Mutating a minibinder against a Clonostachys protein

The target is the water stress and hypersensitive response domain-containing protein from Clonostachys.

Target sequence: MQVRKDSAHGSPRAFIFTFLALFLAFHPAMCRPGYGAIPKRDTASSSDQERGISPAATPGQSEAESPIPGLEVSLTQVKTSSSYPPVVTVTVTNRNSFAVTLLTYDSPVDRAALRLGIVLVTPEGAAGPLELPRIQFRRVWPPGPEQLVTLAPGGQTTSEIEFDDVVLDPAQLAGAKVVVKGRWKAVWKMVKEDIGQASLDDPDGNPGAFQGEFQSDELELVV

Starting binder sequence: MLTVTITIDPDTGKATATTDDEGVKPTVRLEDGDRLVVTVKGKEIKIPLSPKDFVIESIEVEIPD

Predicted complex (target, then binder):
Amino acid sequence: MQVRKDSAHGSPRAFIFTFLALFLAFHPAMCRPGYGAIPKRDTASSSDQERGISPAATPGQSEAESPIPGLEVSLTQVKTSSSYPPVVTVTVTNRNSFAVTLLTYDSPVDRAALRLGIVLVTPEGAAGPLELPRIQFRRVWPPGPEQLVTLAPGGQTTSEIEFDDVVLDPAQLAGAKVVVKGRWKAVWKMVKEDIGQASLDDPDGNPGAFQGEFQSDELELVV
Amino acid sequence: MLTVTITIDPDTGKATATTDDEGVKPTVRLEDGDRLVVTVKGKEIKIPLSPKDFVIESIEVEIPD
């Protein structure tokens, strides 16, 4: 019968929130130090003592440690669909040993990912990704429960991207490389029922939510 | 760059489209209750959002050359 379930919605429509502010966190003023950058650990001779040995062997990473490195984003092409348009499944897998909750907005599993500039399509031989039509709009805030996805350890969630767009004709898609790349607006190290309202209302200003980059492996499309 | 603005009536969910270029006449429709399809210059752009997914008066679509 129905192959997919649709958005059977029962919710009221529309919700109001006047500011959606978010953004911007892109200003360089980072609040998290661990990104590759260095560490200006306390004392430089660091290395030994820490141990480089320990990192992996330190059980119980502190609650302050970001869960985002443990979130794997992978792409697979749906092989049994018709030859056009290509369809790619985006899978987010929680490789952490604890549960997480993801906000879908601007994430790899956002339904609008193709229109948000986070799906990069580079035709074979091209120097860089195509420019695709993009949208700007305001989301419902705070997010409703359907925009919060809880993953147990090892758990997964998926979405599909259909590459059916006026700019993406078959000649440009054959052999093209696809990468999903962007930034998580919020990830919590808890099930969604435990997220406090203040953290939902303002994840950037509340220490319970983490932000950070994601990038999938590269997928070559077959058309 | 062409910007198409989609305005959605919060009471009925009806969508209408306008553009910043008077010579271009876009249209928009809601397809299957779960995506918007903008038609402009003979081309269709699919936006997998439905009126229930956002609180806004409008969506702006930036279309490259």

All structures and binding outcomes described here are computational predictions, not measured results.

What happens when binder loop residue Asp53 is mutated to Met?

Result: The variant ranks far lower than the starting binder, which remains the working design, the basis for each new comparison. Asp53 lightly brushes the target's Arg111, Arg139 and Val140, while the Met variant has no reliable pose. Losing a negative charge beside these arginines may be the cost.

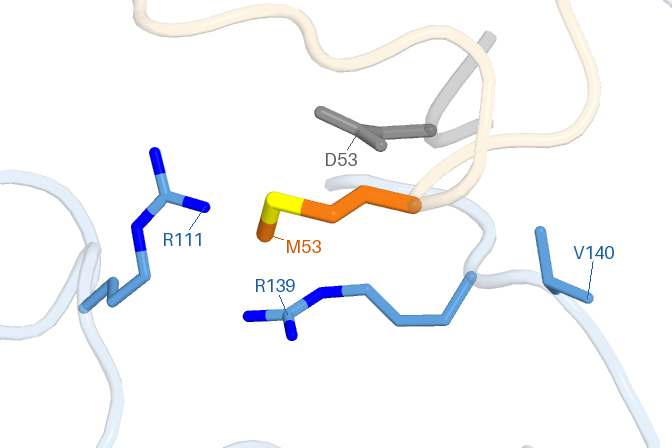
Asp53 to Met near target Arg111, Arg139 and Val140, with the old side chain gray, the new one orange and target residues blue. Throughout, dashed lines are the polar contacts of just the one model drawn; only those that persist from model to model count as bonds in the text.

How does Ile56 to Glu, in the same binder loop, fare?

Result: It is predicted to destabilize the complex severely. Ile56 only grazes the target's Phe137, yet with Glu the binder cannot be placed confidently. A charge may be poorly suited to this aromatic neighbor.

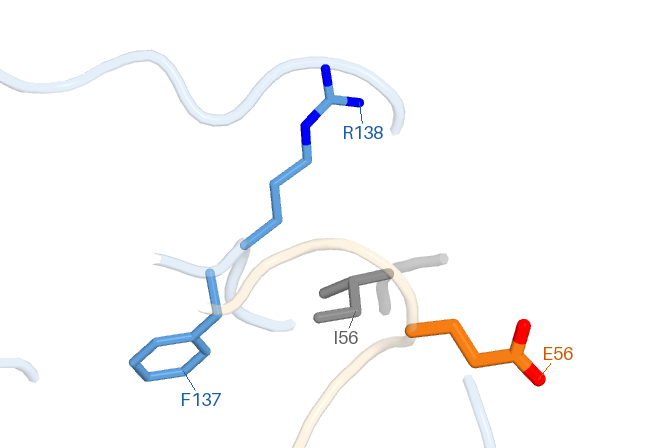
Ile56 to Glu beside target Phe137 and Arg138.

What about Ile56 to Asp?

Result: This is also strongly disfavored by the calculation. The faint contact with target Phe137 again gives way to an uncertain pose. Both acids fare badly despite their different lengths, suggesting that the charge or the loss of hydrophobic bulk is responsible.

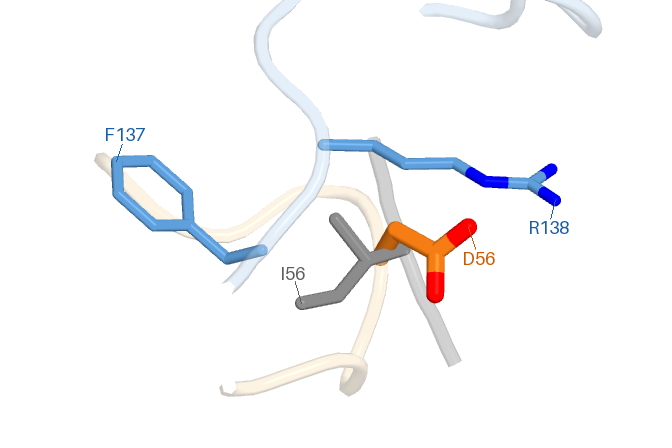
Ile56 to Asp, with target Phe137 and Arg138.

What does Asp53 to Gln do in the binder loop?

Result: It is predicted to be harmful. Gln53 still brushes target Arg111 and Val140, but no longer Arg139. Binder Asp34 loses its backbone hydrogen bond to target Arg111, and binder Lys43 leaves target Val166. Gln is polar but, like Met, neutral, which again points to a role for the negative charge.

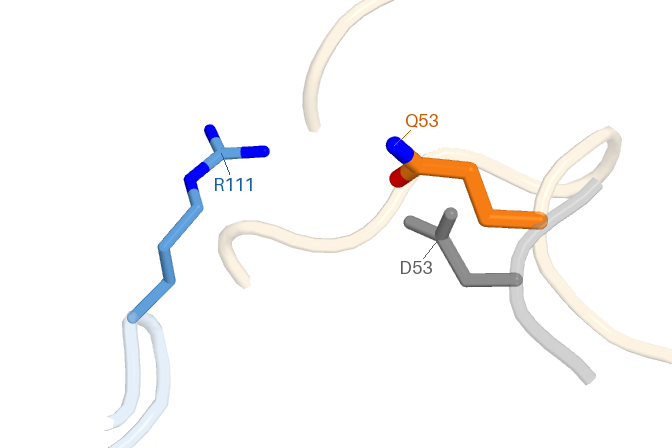
Asp53 to Gln near target Arg111.

How does the calculation treat Ile59 to Gln, in the binder's sixth strand?

Result: The mutation is computed to be highly unfavorable. Ile59 rests against the target's Ile135 and Phe137, and with Gln no dependable pose emerges. A polar amide is probably a poor partner for this hydrophobic patch, where it would give up water without finding replacement hydrogen bonds.

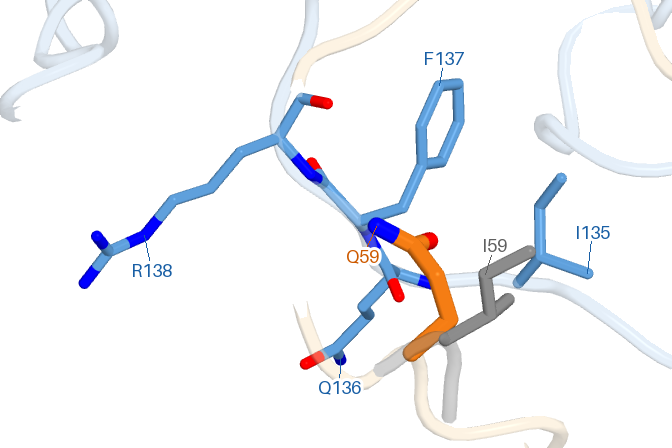
Ile59 to Gln alongside target Ile135, Gln136, Phe137 and Arg138.

What follows from Leu49 to Ile, in the loop after the binder's fifth strand?

Result: The variant ranks about level with the working design and is not kept. Leu49 packs against target Ala112 and Phe137, whereas Ile49, in a shifted pose, makes a backbone hydrogen bond to target Arg111. Binder Lys52 and Asp53 gain packing against target Glu146 and Tyr105, respectively. These gains and losses appear to cancel.

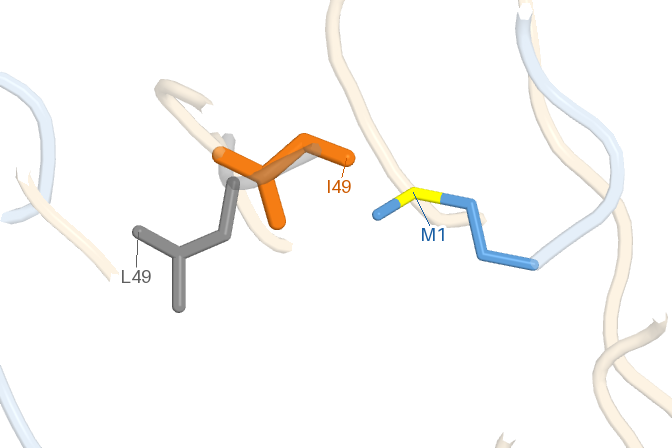
Leu49 to Ile, shown with target Met1.

What is the effect of Val61 to Phe, in the binder's sixth strand?

Result: It is predicted to destabilize the complex. Both side chains contact target Ile135, but the pose moves. Binder Ile45 loses target Arg115 and binder Leu49 loses target Phe137, although binder Lys52 reaches target Glu146. The ring may be too bulky to fit without disturbing other packing.

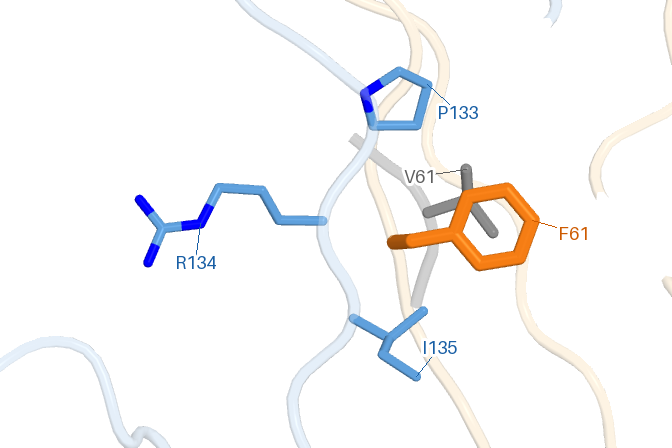
Val61 to Phe next to target Pro133, Arg134 and Ile135.

How does Gly13 to Glu, in the binder's second strand, compare?

Result: It is predicted to be harmless but brings no gain, so Gly stays. The pose shifts, but neither residue keeps a steady contact with the target, which probably explains the tolerance.

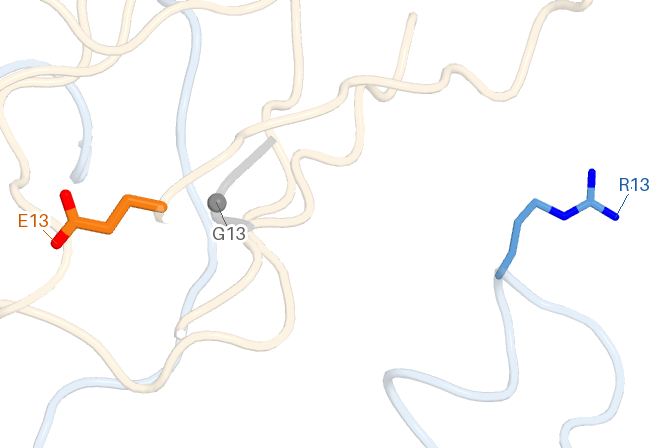
Binder Gly13 to Glu, shown with the target's Arg13.

What happens with Pro48 to Trp, in the binder's fifth strand?

Result: The calculation disfavors it heavily. Pro48 lies against target Arg111 and Ala112, and the Trp variant has no trustworthy pose. The large indole may not fit where the compact proline does, and proline's restraint on the backbone is lost too.

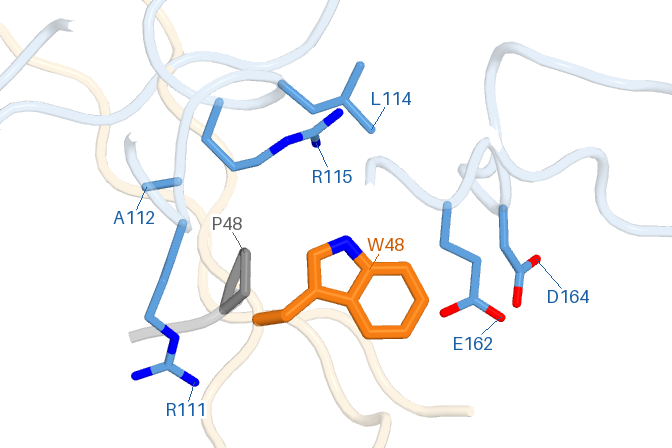
Pro48 to Trp among target Arg111, Ala112, Leu114, Arg115, Glu162 and Asp164.

How does Glu60 to Ile, in the binder's sixth strand, turn out?

Result: It is predicted to stabilize the complex, and this variant becomes the working design. Both residues make the same backbone-to-backbone hydrogen bond with target Gln136, so the contacts do not explain the gain. One possibility is that Ile, a beta-branched residue that favors strands, steadies the binder edge that pairs with the target's strand.

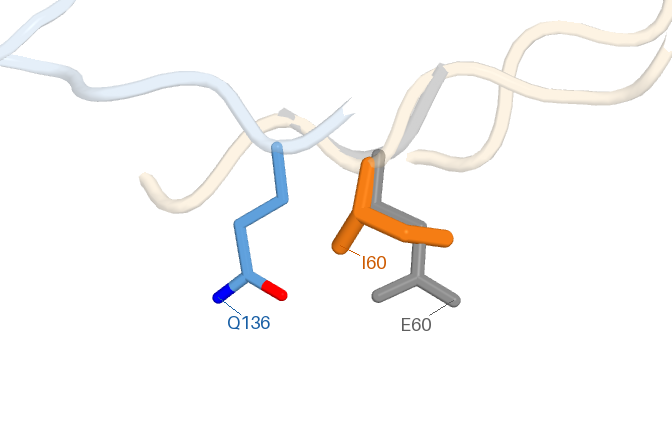
Glu60 to Ile opposite target Gln136.

What does Ile63 to Ala, farther along that strand, do?

Result: The variant ranks lower. Neither residue contacts the target steadily, yet the pose shifts. The binder's Leu49, Glu62 and Pro64 lose contacts with the target's Ala112, Gln136 and Glu131, respectively, while binder Met1 picks up target Glu131. Ile63 may matter indirectly, by supporting the strand's shape.

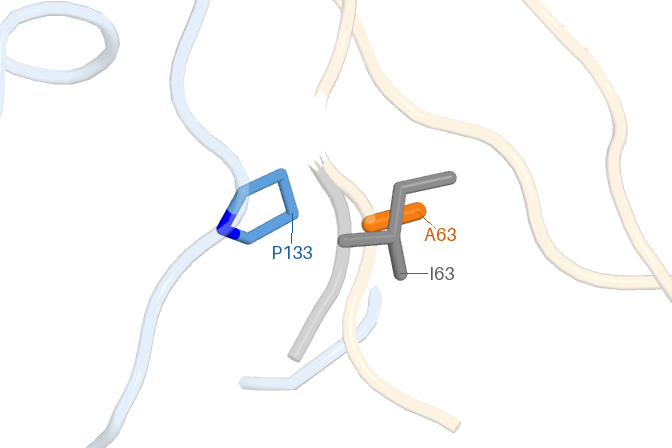
Ile63 to Ala near target Pro133.

What comes of Ile47 to Thr, in the binder's fifth strand?

Result: It is computed to be unfavorable. Thr47 retains the contact with target Ile135 and adds target Arg115, and binder Asp53 gains a hydrogen bond to target Gln147. However, binder Asp34 loses its backbone hydrogen bond to target Arg111, and binder Leu49 leaves target Ala112. The smaller, more polar Thr probably covers Ile135 less well.

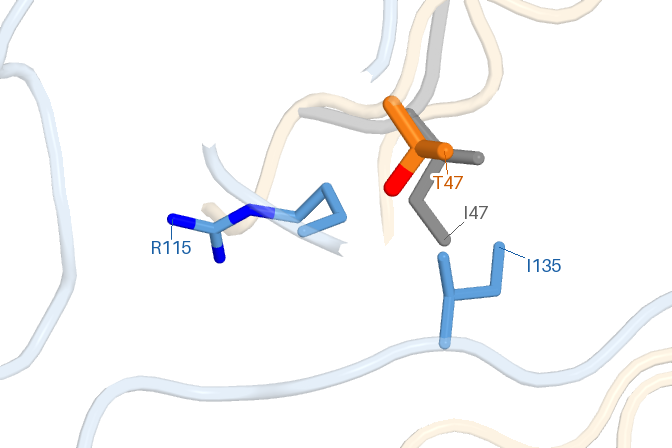
Ile47 to Thr with target Arg115 and Ile135.

How is Ser58 to Arg, in the binder's sixth strand, judged?

Result: It is predicted to be helpful and joins Ile60 in the working design. Arg58, like Ser, only skims target Gln136 and Phe137, so the contact changes lie elsewhere. Binder Lys52 now packs against target Glu146. Binder Asp53 gains target Tyr105, but loses a salt bridge with target Arg111 and approaches the like-charged target Asp110. Binder Leu49 leaves target Ala112. This mixed exchange offers no clear reason for the gain.

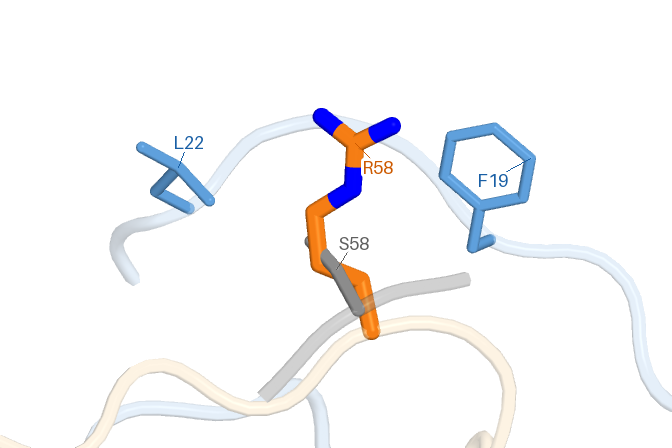
Ser58 to Arg, shown with target Phe19 and Leu22.

What is the outcome of Phe54 to Met, in the binder loop?

Result: The calculation favors it, and Met54 is carried forward with Arg58 and Ile60. Both side chains pack against target Phe137, though the pose shifts. Met remains hydrophobic but is more flexible than an aromatic ring, which may let the loop settle more comfortably.

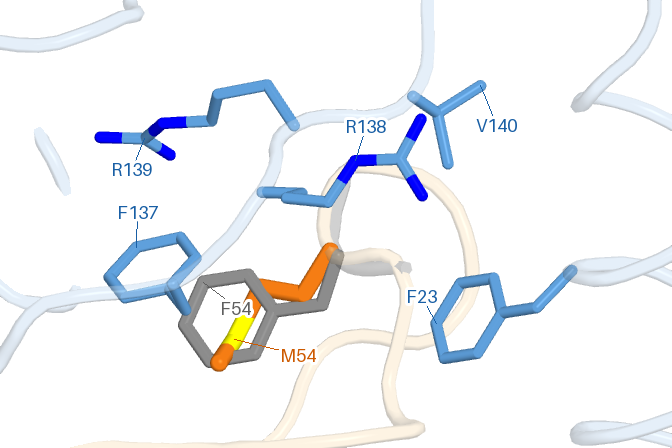
Phe54 to Met amid target Phe23, Phe137, Arg138, Arg139 and Val140.

What happens when the binder's Asp53 is mutated to Glu?

Result: The ranking is essentially unchanged, and Asp stays. In the working design, Asp53 now forms a salt bridge with target Arg139 and a backbone-to-backbone hydrogen bond with target Val140. It also packs against target Tyr105 and Gln147, close to target Asp110. Glu preserves all of this, although the pose shifts and binder Leu49 loses the backbone hydrogen bond it now makes to target Arg111. Met and Gln were tried on the starting binder, but together the variants suggest that charge matters more here than length.

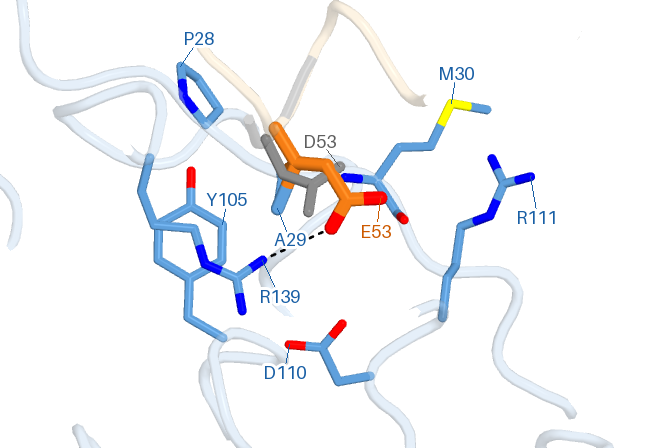
Asp53 to Glu near target Tyr105, Asp110, Arg111 and Arg139.

How does Leu49 to Gln, in the binder loop, fare?

Result: It is predicted to be very harmful. The pose moves, the backbone hydrogen bond to target Arg111 dwindles to a glancing contact, and binder Lys52 loses its salt bridge with target Glu146. Since Ile was tolerated earlier, a hydrophobic side chain here may help hold the loop in position.

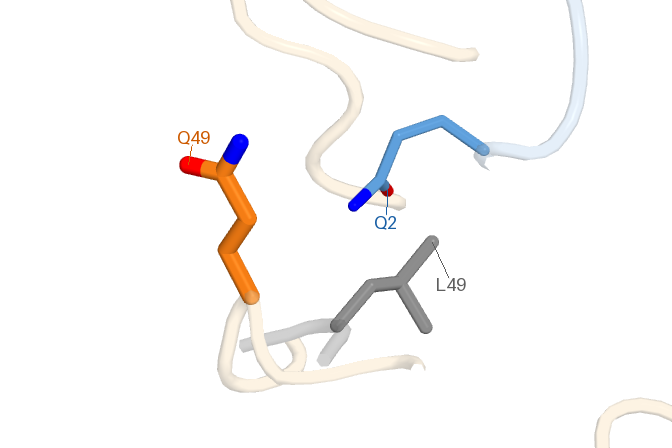
Leu49 to Gln, shown with target Gln2.

What does Thr7 to His, in the binder's first strand, do?

Result: It is computed to be roughly neutral and is not adopted. The pose shifts, but neither side chain has a lasting contact with the target, so there is apparently little to gain or lose.

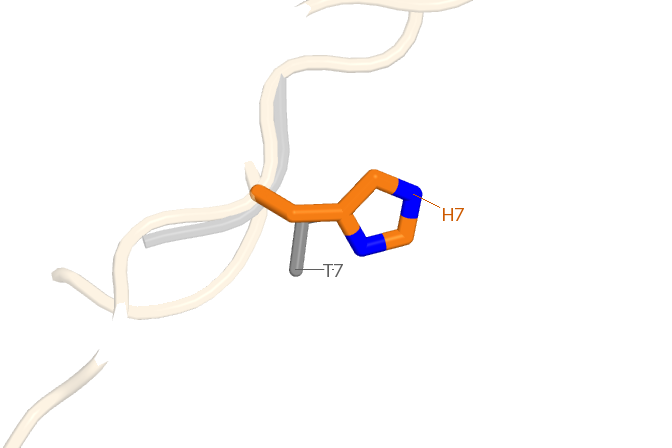
Thr7 to His, with no target residue close enough to be drawn.

What is the effect of Lys52 to Ile, in the binder loop?

Result: The variant ranks about the same, and Lys is retained. Ile52 still packs against target Glu146 but cannot form the salt bridge that Lys does. The pose shifts, and binder Lys46 gains packing against target Asp164. The lost salt bridge seems either dispensable or compensated.

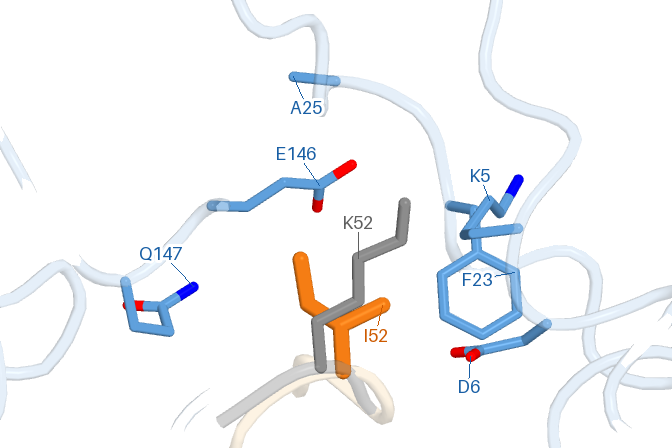
Lys52 to Ile near target Phe23, Glu146 and Gln147.

The best design overall combines Glu60 to Ile, Ser58 to Arg and Phe54 to Met. It ranks far higher than the starting binder, and its interface is predicted with confidence.

Final binder sequence: MLTVTITIDPDTGKATATTDDEGVKPTVRLEDGDRLVVTVKGKEIKIPLSPKDMVIERIIVEIPD

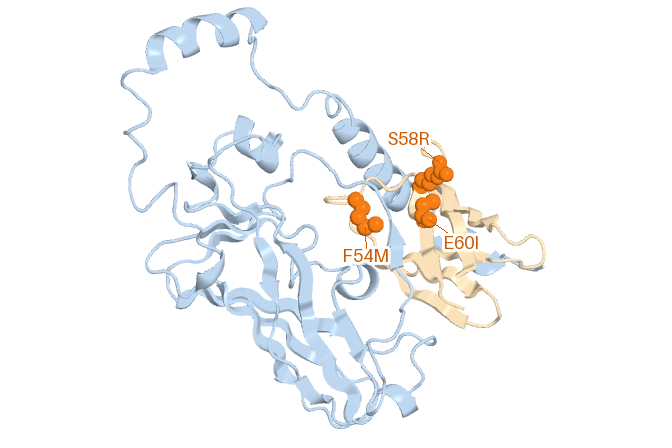
The whole final complex, with the target pale blue, the binder pale orange and side chains that differ from the start as orange spheres.

Against this target, the predictions favor a binder that pairs its backbone with the target's. Binder Glu62, Ile60, Val55 and Asp53 make backbone hydrogen bonds with target Arg134, Gln136, Arg138 and Val140, respectively. Hydrophobic side chains of moderate size accompany this pairing, with binder Ile47, Ile59 and Val61 on target Ile135, and binder Met54 on target Phe137. Ile at binder position 60 and Arg at 58 are also favored, for less evident reasons.

Elsewhere on the binder, the calculations prefer an acid at 53 for target Arg139, Leu or Ile at 49, and a compact Pro at 48 against target Ala112. Binder Ile56 and Ile63 appear worth keeping despite little direct contact, while positions 7, 13 and 52 tolerate the substitutions tried. The modelled interface also includes binder Pro51 on target Phe19 and Phe23, and salt bridges from binder Lys46 and Glu57 to target Asp164 and Arg138, though no variant tests these.

The binder changes that the predictions advise against are polar residues at 47, 49 or 59, acids at 56, neutral residues at 53, large aromatic rings at 48 or 61, and trimming 63 to Ala.